# Fitting a minibinder to a bacterial DUF1579 protein

Let's begin on the surface that the binder covers. Our target is a bacterial DUF1579 domain-containing protein, and the site is a stretch of beta strands bordered by loops. It offers aromatic and aliphatic side chains to pack against, along with several acidic ones.

The target sequence: MKGRHDFAFQTGEWQVRHRKLVRRLAGCRRWYEFGGTCRGWEVLGGAGNVDDHWLDDPGGAYAAATVRRADPATGLWTIWWMDQRFPGLAAPLEGRFEKGIGTFFGVDELEGQPIVMRFIWSRICANSARWEQAFSADGGTSWETNWVMDFARA

Our starting minibinder, 64 residues long: MSRVFFVFIAPDEEEGRRQAAEFLRERGLEPDDSDYIRIRIYRNRRGRWLVSIVVDADRAFLLR

Predicted structure:
């Protein structure tokens, strides 16, 4: 089965240091930081993964959750995420791991502007990992990173 | 691997699919003819229909 256990590294309990860009797609260079937690576990015998976050965002603390599933035929992962501050389910991202780096793409809009979203999982070790999010307003030609999570095992 | 996207908002799923097909046809392409062109249509949590047409970066000329 392709893709099985690709997210096994995320299993367990994590302290998460967040960094977020203050304004997105606006040329902003100001960031803010905050803490949070994450719990992750495998589902579907390792062909899926779930996590549950608490974010101590100074703009208002909130919970979020992610469900991820690999297509057994192709090894392509789909990622859905829920944010308690908004109704509904976010549009998914799709991608895979290559050489220890996970890259996932999705689409959405920011204030009516179509954007591309990119997640990158990197620096994956037994006790740490990094996740980052970037947006593109020009079809993937240029990217602005706007959120970084540094995971440390609790 | 880099990706190049054409992304737009459509009033509903049917119209989004029609516009994506038209976009490709204007470029001499068919929606179902190739493994290197991917069409995705999603409804986001605000109820907007997002349509993307995506290719690997070395085929970006297909979307211009």
């Amino acid at each position: 089965m392709k893709g099985r256990h690709d997210f096994a590294f995320q299993t367990g309990e994590w302290q998460v240091r967040h960094r977020k860009l203050v304004r997105r797609l606006a040329g902003c260079r100001r960031w803010y930081e905050f803490g949070g937690t994450c719990r992750g576990w495998e589902v579907l015998g390792g062909a899926g993964n779930v996590d549950d976050h608490w974010l101590d965002d100074p703009g208002g603390a909130y919970a979020a959750a992610t469900v991820r599933r690999a297509d057994p035929a192709t090894g392509l992962w789909t990622i859905w995420w829920m944010d308690q501050r908004f109704p509904g389910l976010a549009a998914p991202l799709e991608g895979r791991f290559e050489k220890g780096i996970g890259t996932f793409f999705g689409v959405d809009e920011l204030e009516g502007q179509p954007i591309v979203m990119r997640f990158i999982w990197s620096r994956i070790c037994a006790n740490s990992a990094r996740w980052e999010q970037a947006f593109s307003a020009d079809g993937g030609t240029s990217w602005e990173t706007n959120w970084v999570m540094d995971f440390a095992r609790a | 691997m880099s990706r190049v996207f054409f992304v737009f908002i459509a009033p509903d799923e049917e119209e989004g699919r029609r516009q994506a097909a038209e976009f490709l046809r204007e470029r001499g392409l068919e929606p179902d003819d190739s493994d290197y062109i991917r069409i995705r249509i999603y409804r986001n949590r605000r109820g907007r229909w997002l349509v993307s047409i995506v290719v690997d970066a070395d085929r970006a000329f297909l979307l211009r």

The structures we will discuss are computed, and every change in binding is a prediction rather than a measurement.

At the outset, the binder's first strand lays Phe5, Val7 and Ile9 across a patch that includes target Phe105, Val107, Pro114 and Val116. Its second and third strands add more packing, while binder Arg40, Asn44 and Arg46 meet target Glu94, Asp108 and Glu109, respectively. Each trial makes one or more replacements in the best binder so far, which we will call the working design.

## 1. Arginine 3 to proline

The thing to know about arginine 3 to proline is that it is predicted to strengthen the interaction. In the binder's opening loop, Arg3 only grazes target Phe105, Gly139 and Gly140. Pro3 settles against Phe105, and binder Ser2 gains a hydrogen bond to target Trp143. Proline offers the aromatic ring a nonpolar partner and restricts the backbone, and either could help. We carry it forward.

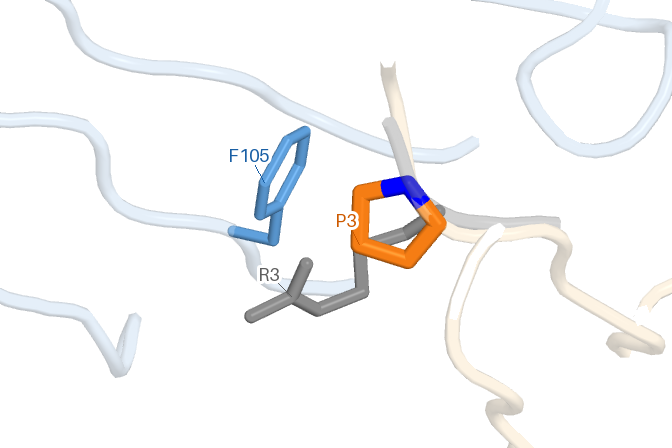
Arginine 3 to proline beside target Phe105, with the old side chain in gray, the new in orange and target residues in blue. These views use one predicted model apiece and draw its polar contacts as dashes; the text goes by what most predictions agree on, which may be fewer bonds.

## 2. Isoleucine 9 to phenylalanine

Note that isoleucine 9 to phenylalanine is expected to leave the complex about as stable as before. On the first strand, Ile9 rests on target Glu109 and Pro114, and the larger ring also reaches Gly112 and Gln113. Binder Leu50 picks up target Pro114, while binder Arg46 trades its salt bridge to Glu109 for simple packing. Gains and losses may cancel, and we keep Ile9.

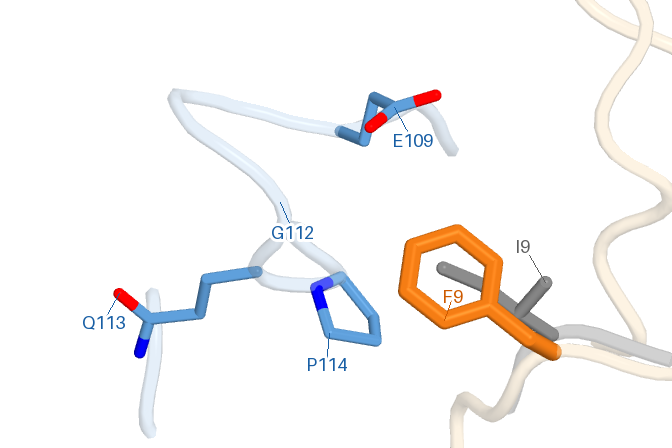
Isoleucine 9 to phenylalanine, with target Glu109, Gly112, Gln113 and Pro114.

## 3. Tyrosine 42 to valine

After tyrosine 42 to valine, the binder is predicted to hold more tightly. Tyr42, on the second strand, lies against target Ala91 and Pro92, whereas valine only brushes Ala91 and Val107. Binder Ser2 also loses its hydrogen bond to target Trp143, and binder Ser52 its packing against Val107. These losses don't explain the gain, though valine's preference for strands may contribute. Val42 joins the working design.

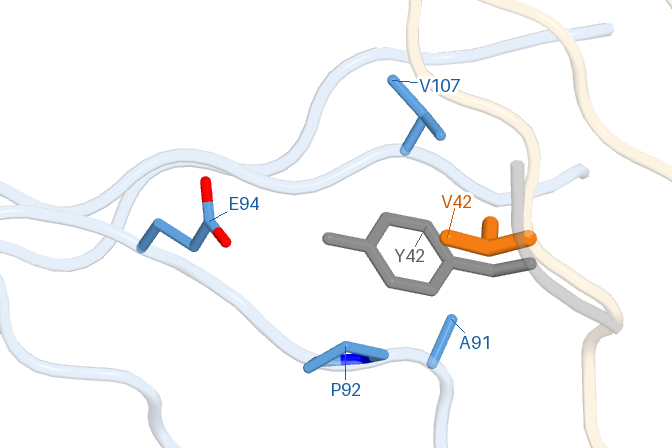
Tyrosine 42 to valine, with target Ala91, Pro92, Glu94 and Val107.

## 4. Arginine 64 to glutamate

Changing arginine 64 to glutamate gives a binder comparable to the working design in predicted strength. Neither side chain keeps a lasting contact with the target, which probably explains why reversing the charge at this end of the chain matters so little. Arg64 stays.

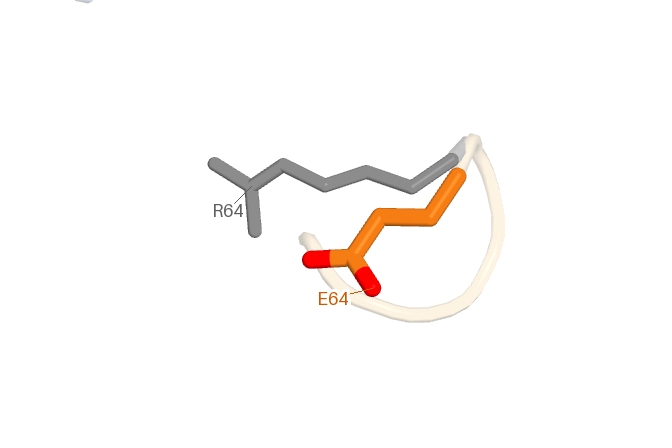
Arginine 64 to glutamate, with no target residue near enough to draw.

## 5. Isoleucine 9 to phenylalanine

What to know about isoleucine 9 to phenylalanine, now tried alongside Val42, is that the modelled interaction is again about as strong. The ring adds target Gln113 to the contacts with Glu109, Gly112 and Pro114. Binder Asn44 gains a hydrogen bond to Glu109, and binder Leu50 exchanges target Val107 for Pro114. Broader contact brings no clear benefit, so the working design stands.

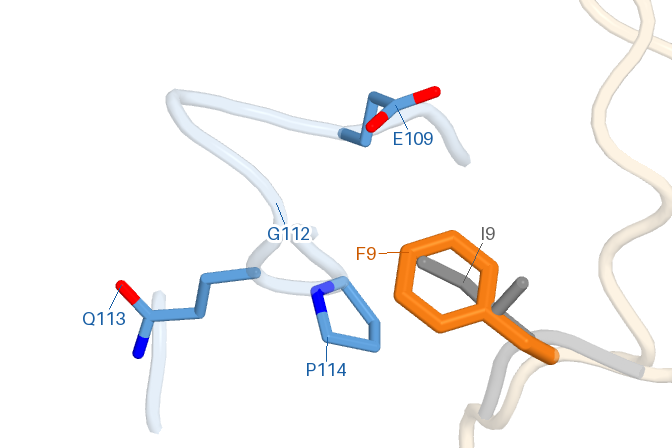
Isoleucine 9 to phenylalanine beside target Glu109, Gly112, Gln113 and Pro114.

## 6. Replacements at positions 1, 2, 9 and 52

Here we combine methionine 1 to glutamate, serine 2 to phenylalanine, isoleucine 9 to phenylalanine and serine 52 to alanine. Note that together they are expected to strengthen the complex.

Position 1 has no stable target contact before or after. Where Ser2 merely skims the surface, Phe2 lies against target Thr103, Phe105 and Arg118, a plausible home for a flat ring. Phe9 again reaches target Gln113, and Ala52, on the third strand, brings a nonpolar methyl group against target Val107. Elsewhere, binder Arg40 gains packing with target Glu94, binder Arg45 with target Ala90, and binder Asn44 gains a hydrogen bond to target Glu109. Binder Leu50 leaves Val107.

It is tempting to credit Phe2, especially as Phe9 alone makes little difference, but this trial cannot separate the contributions. All four go forward.

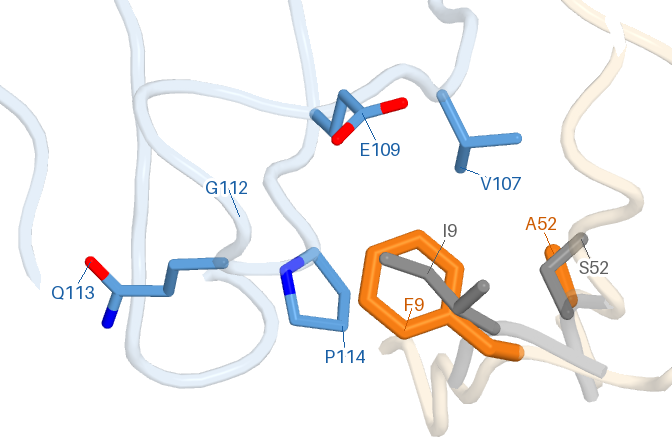
Isoleucine 9 to phenylalanine and serine 52 to alanine, with target Val107, Glu109, Gly112, Gln113 and Pro114.

## 7. Proline 3 to valine

After proline 3 to valine, the binder is predicted to hold more loosely. Valine still meets target Phe105, but look next door: binder Phe2 loses its packing against target Thr103, Phe105 and Arg118. A new hydrogen bond from binder Arg40 to the Phe105 backbone apparently cannot compensate. We can infer that proline shapes the loop so that its neighbor reaches the surface. We keep Pro3.

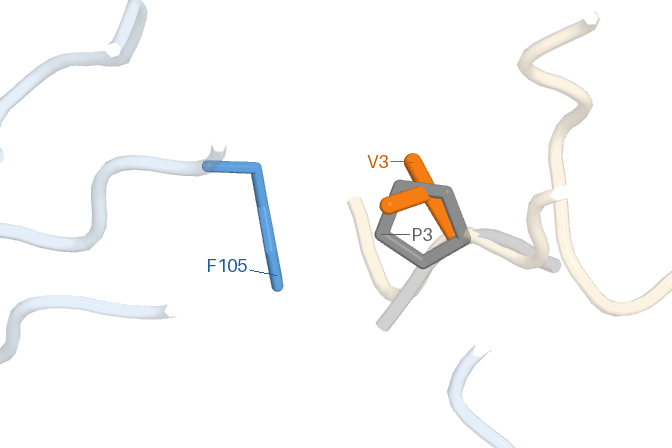
Proline 3 to valine, with target Phe105.

## 8. Valine 4 to lysine

With valine 4 to lysine, we get a binder whose computed strength is close to the working design's. Val4, on the first strand, hardly reaches target Gly139, while the longer lysine rests on Gly140. It gains no salt bridge there, and the added contact seems worth little. Val4 stays.

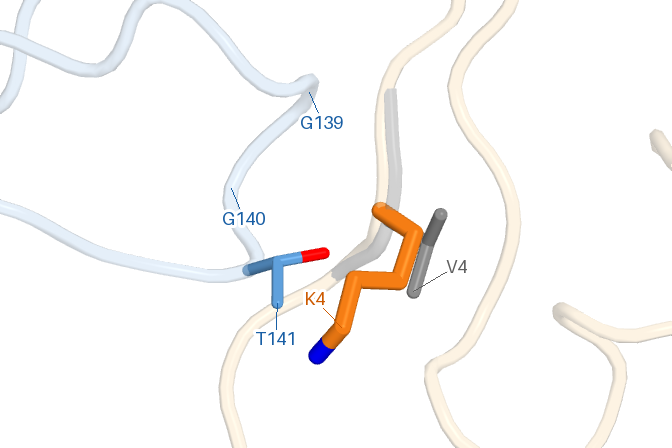
Valine 4 to lysine, with target Gly139, Gly140 and Thr141.

## 9. Arginine 59 to tyrosine

The point about arginine 59 to tyrosine is that it leaves the predicted interaction essentially alone. This loop position has no persistent target contact with either side chain, so the ring presumably has nothing to work with. We retain Arg59.

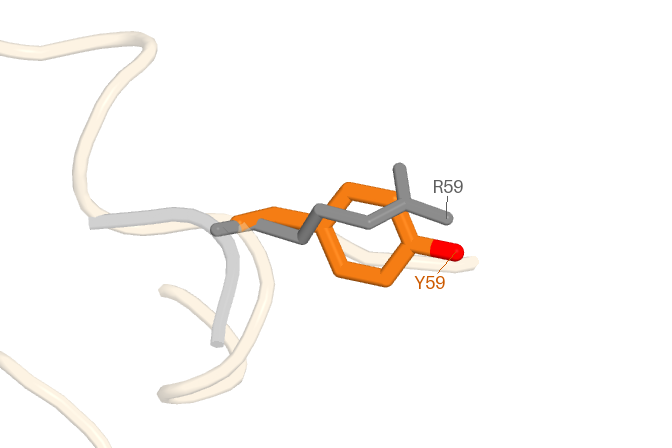
Arginine 59 to tyrosine, with no target residue close enough to show.

## 10. Replacements at positions 4, 7, 44 and 52

Now take valine 4 to glutamine, valine 7 to tryptophan, asparagine 44 to tryptophan and alanine 52 to phenylalanine. Note that this set is expected to weaken the complex greatly.

In the working design, Val4 is at the margin of the interface, Val7 sits against target Val107 and Pro114, and Ala52 also meets Val107. Binder Asn44 hydrogen-bonds to target Asp108 and Glu109. The variant cannot be placed reliably on the target, so its contacts are unknown. Three large rings may overcrowd a close fit, but we cannot blame any single replacement. None is kept.

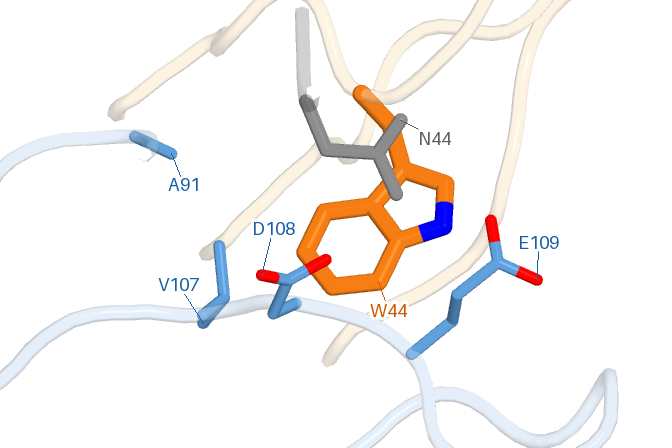
Asparagine 44 to tryptophan, with the variant laid onto the working design's pose beside target Ala91, Val107, Asp108 and Glu109.

## 11. Isoleucine 37 to leucine

After isoleucine 37 to leucine, we expect binding much as before. Neither isomer engages the target consistently from this second-strand position. Binder Ala52 loses its packing against target Val107, which suggests that this contact alone is not decisive. Ile37 stays.

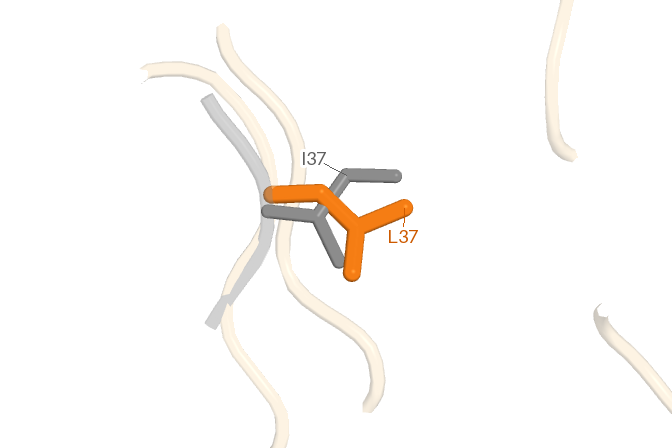
Isoleucine 37 to leucine, with no target residue within drawing range.

## 12. Replacements at positions 7, 9, 44 and 48

Combine valine 7 to tryptophan, phenylalanine 9 to asparagine, asparagine 44 to arginine and arginine 48 to asparagine, and we have a far weaker predicted binder than the working design.

Beforehand, binder Val7 and Phe9 both lean on target Pro114, while binder Phe9, Asn44 and Arg48 engage target Glu109 through packing, a hydrogen bond and a salt bridge. Afterward, there is no trustworthy arrangement of the complex to inspect. Tryptophan at position 7 also appears in trial 10, making it a suspect, but disturbing so many partners of Glu109 could matter too. We discard the set.

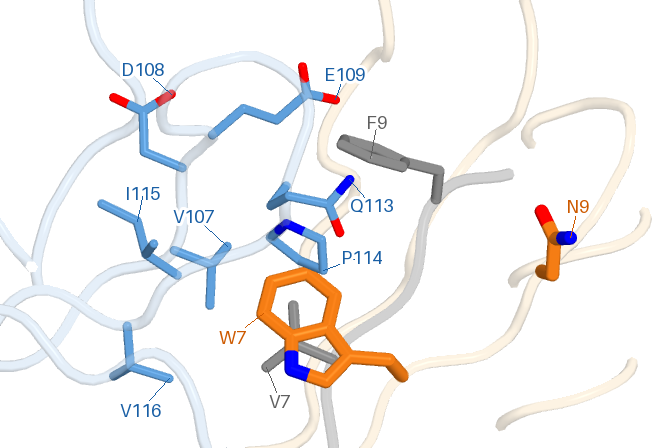
Valine 7 to tryptophan and phenylalanine 9 to asparagine, with target residues including Val107, Glu109, Pro114 and Val116.

## 13. Phenylalanine 9 to methionine

The thing to know about phenylalanine 9 to methionine is that predicted binding hardly moves. Methionine keeps target Glu109 and Gly112 but gives up Gln113 and Pro114, and binder Leu50 also loses Pro114. As the isoleucine comparisons suggest, the ring's wider reach seems dispensable. Phe9 remains.

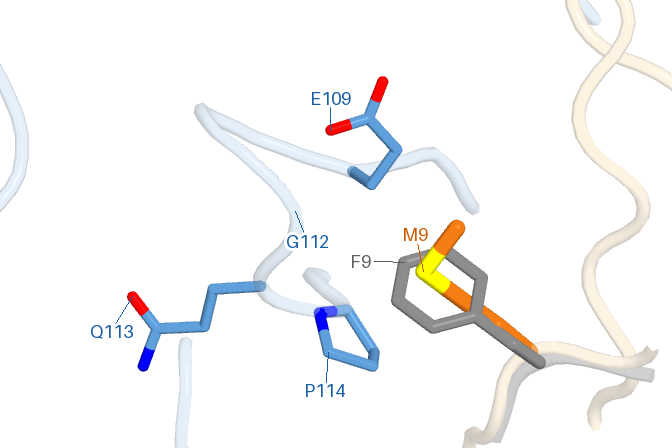
Phenylalanine 9 to methionine, with target Glu109, Gly112, Gln113 and Pro114.

## 14. Proline 3 to phenylalanine

Notice that proline 3 to phenylalanine is expected to weaken the complex. The new ring still contacts target Phe105, yet binder Phe2 again comes away from target Thr103, Phe105 and Arg118. Binder Glu1 also ends up near the like-charged target Glu98. Two quite different nonpolar replacements now displace the same neighbor, supporting the idea that proline's backbone geometry is what counts. Pro3 stays.

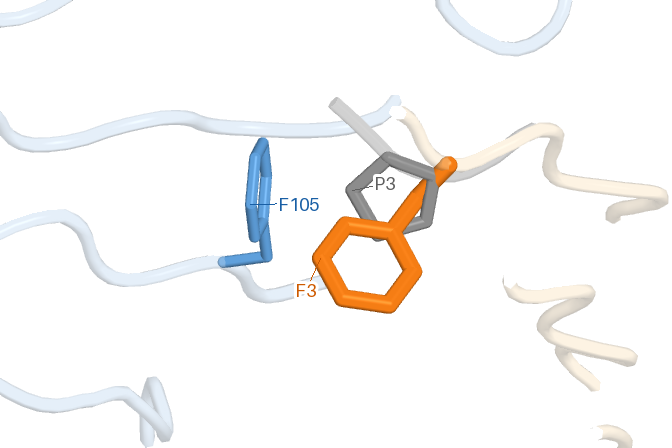
Proline 3 to phenylalanine, with target Phe105.

## 15. Phenylalanine 8 to valine

After phenylalanine 8 to valine, the modelled binder holds about as well as before. Side chains alternate faces along a strand, and although positions 7 and 9 engage the target, either residue at 8 only grazes target Pro114. There is probably little to lose, and we keep Phe8.

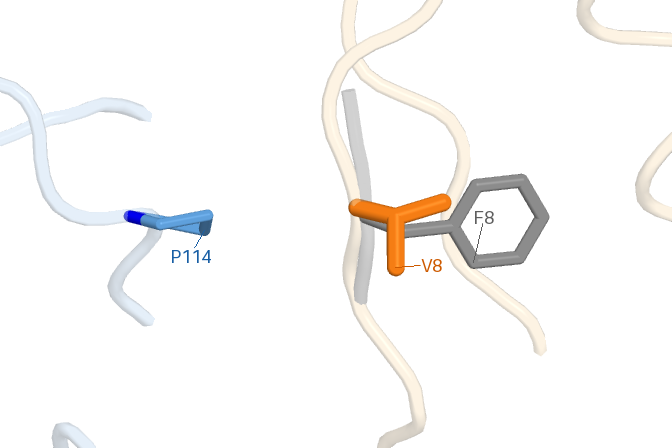
Phenylalanine 8 to valine, with target Pro114.

## 16. Arginine 48 to histidine

Arginine 48 to histidine gives a binder predicted to be on a par with the working design. From the third strand, Arg48 lies against target Glu109 and forms a salt bridge with it. Histidine makes a hydrogen bond instead, so this particular charge pair appears replaceable by another polar contact. Arg48 remains.

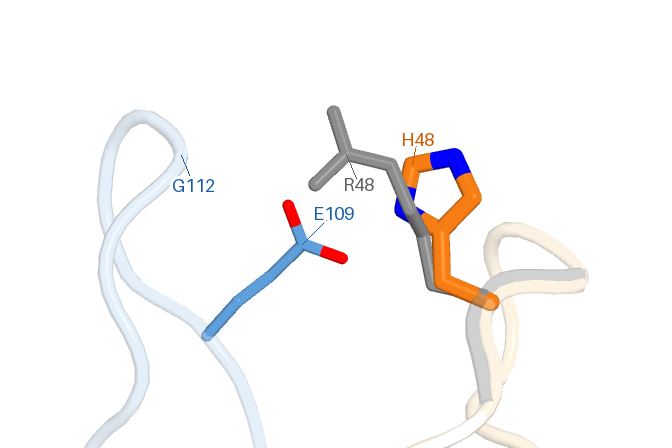
Arginine 48 to histidine, with target Glu109 and Gly112.

## 17. Arginine 40 to tyrosine

What matters about arginine 40 to tyrosine is that it weakens the predicted interaction. Arg40, on the second strand, both packs against target Glu94 and pairs with its charge. Tyrosine preserves the packing but offers a neutral hydrogen bond in place of the salt bridge. In contrast to position 48, the positive charge seems to matter here, and we keep Arg40.

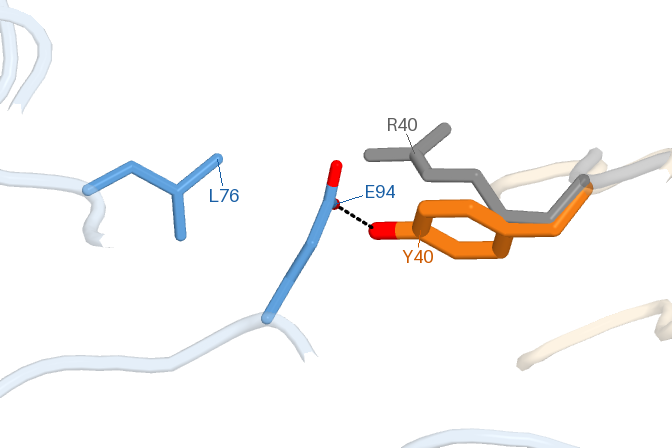
Arginine 40 to tyrosine, with target Leu76 and Glu94.

## 18. Phenylalanine 9 to histidine

Note that phenylalanine 9 to histidine is expected to leave the strength of the complex about unchanged. Histidine stays against target Pro114 and hydrogen-bonds to Glu109, giving up the rest of phenylalanine's packing. Meanwhile binder Asn44 loses its own bond to Glu109, so one polar partner may simply stand in for another. Phe9 stays.

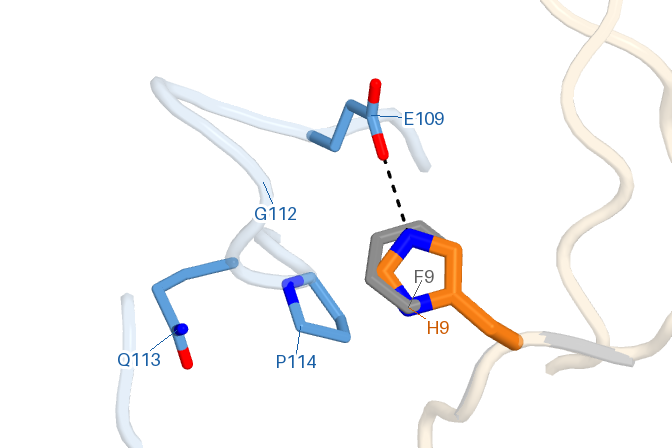
Phenylalanine 9 to histidine, with target Glu109, Gly112, Gln113 and Pro114.

## What this target wants from a binder

Our best design comes from trial 6 and is predicted to bind far better than the starting one. It carries the replacements Glu1, Phe2, Pro3, Phe9, Val42 and Ala52.

Its sequence: EFPVFFVFFAPDEEEGRRQAAEFLRERGLEPDDSDYIRIRIVRNRRGRWLVAIVVDADRAFLLR

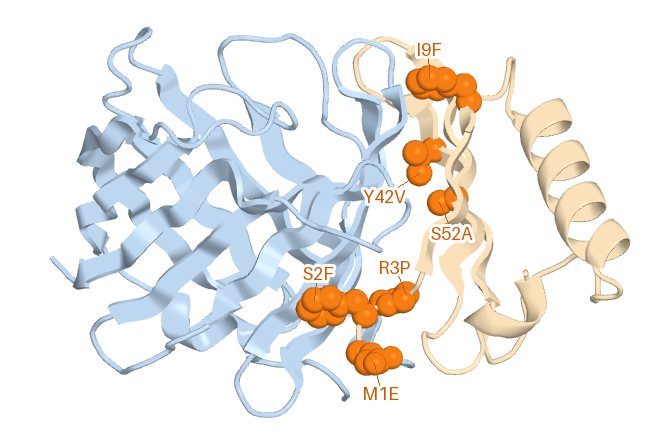
The whole final complex, with the target in pale blue, the binder in pale orange and the side chains that differ from the start as orange spheres.

The predictions favor a binder that covers target Phe105 with a well-shaped loop: proline at position 3, apparently positioning an aromatic ring at 2. Binder Phe5 continues that surface over target Phe105 and Val116 and makes a backbone hydrogen bond to target Gly139, though no trial tests it. Around target Ala91, Val107 and Pro114, the favored design uses compact nonpolar side chains at binder positions 7, 42 and 52, with Leu50 alongside and Arg45 reaching target Phe86 and Ala90.

For the acidic residues, the predictions favor arginine at binder position 40, opposite target Glu94. Binder Asn44 and Arg48 supply polar partners in the region of target Asp108 and Glu109, and histidine does about as well at 48. Position 9 is accommodating, with isoleucine, methionine and histidine each comparable to phenylalanine, and the single replacements at 4, 8, 37, 59 and 64 make little difference.

What the predictions disfavor is giving up the proline at 3, trading the salt bridge at 40 for a neutral contact, or remodelling several closely fitted positions at once with bulky side chains near target Val107.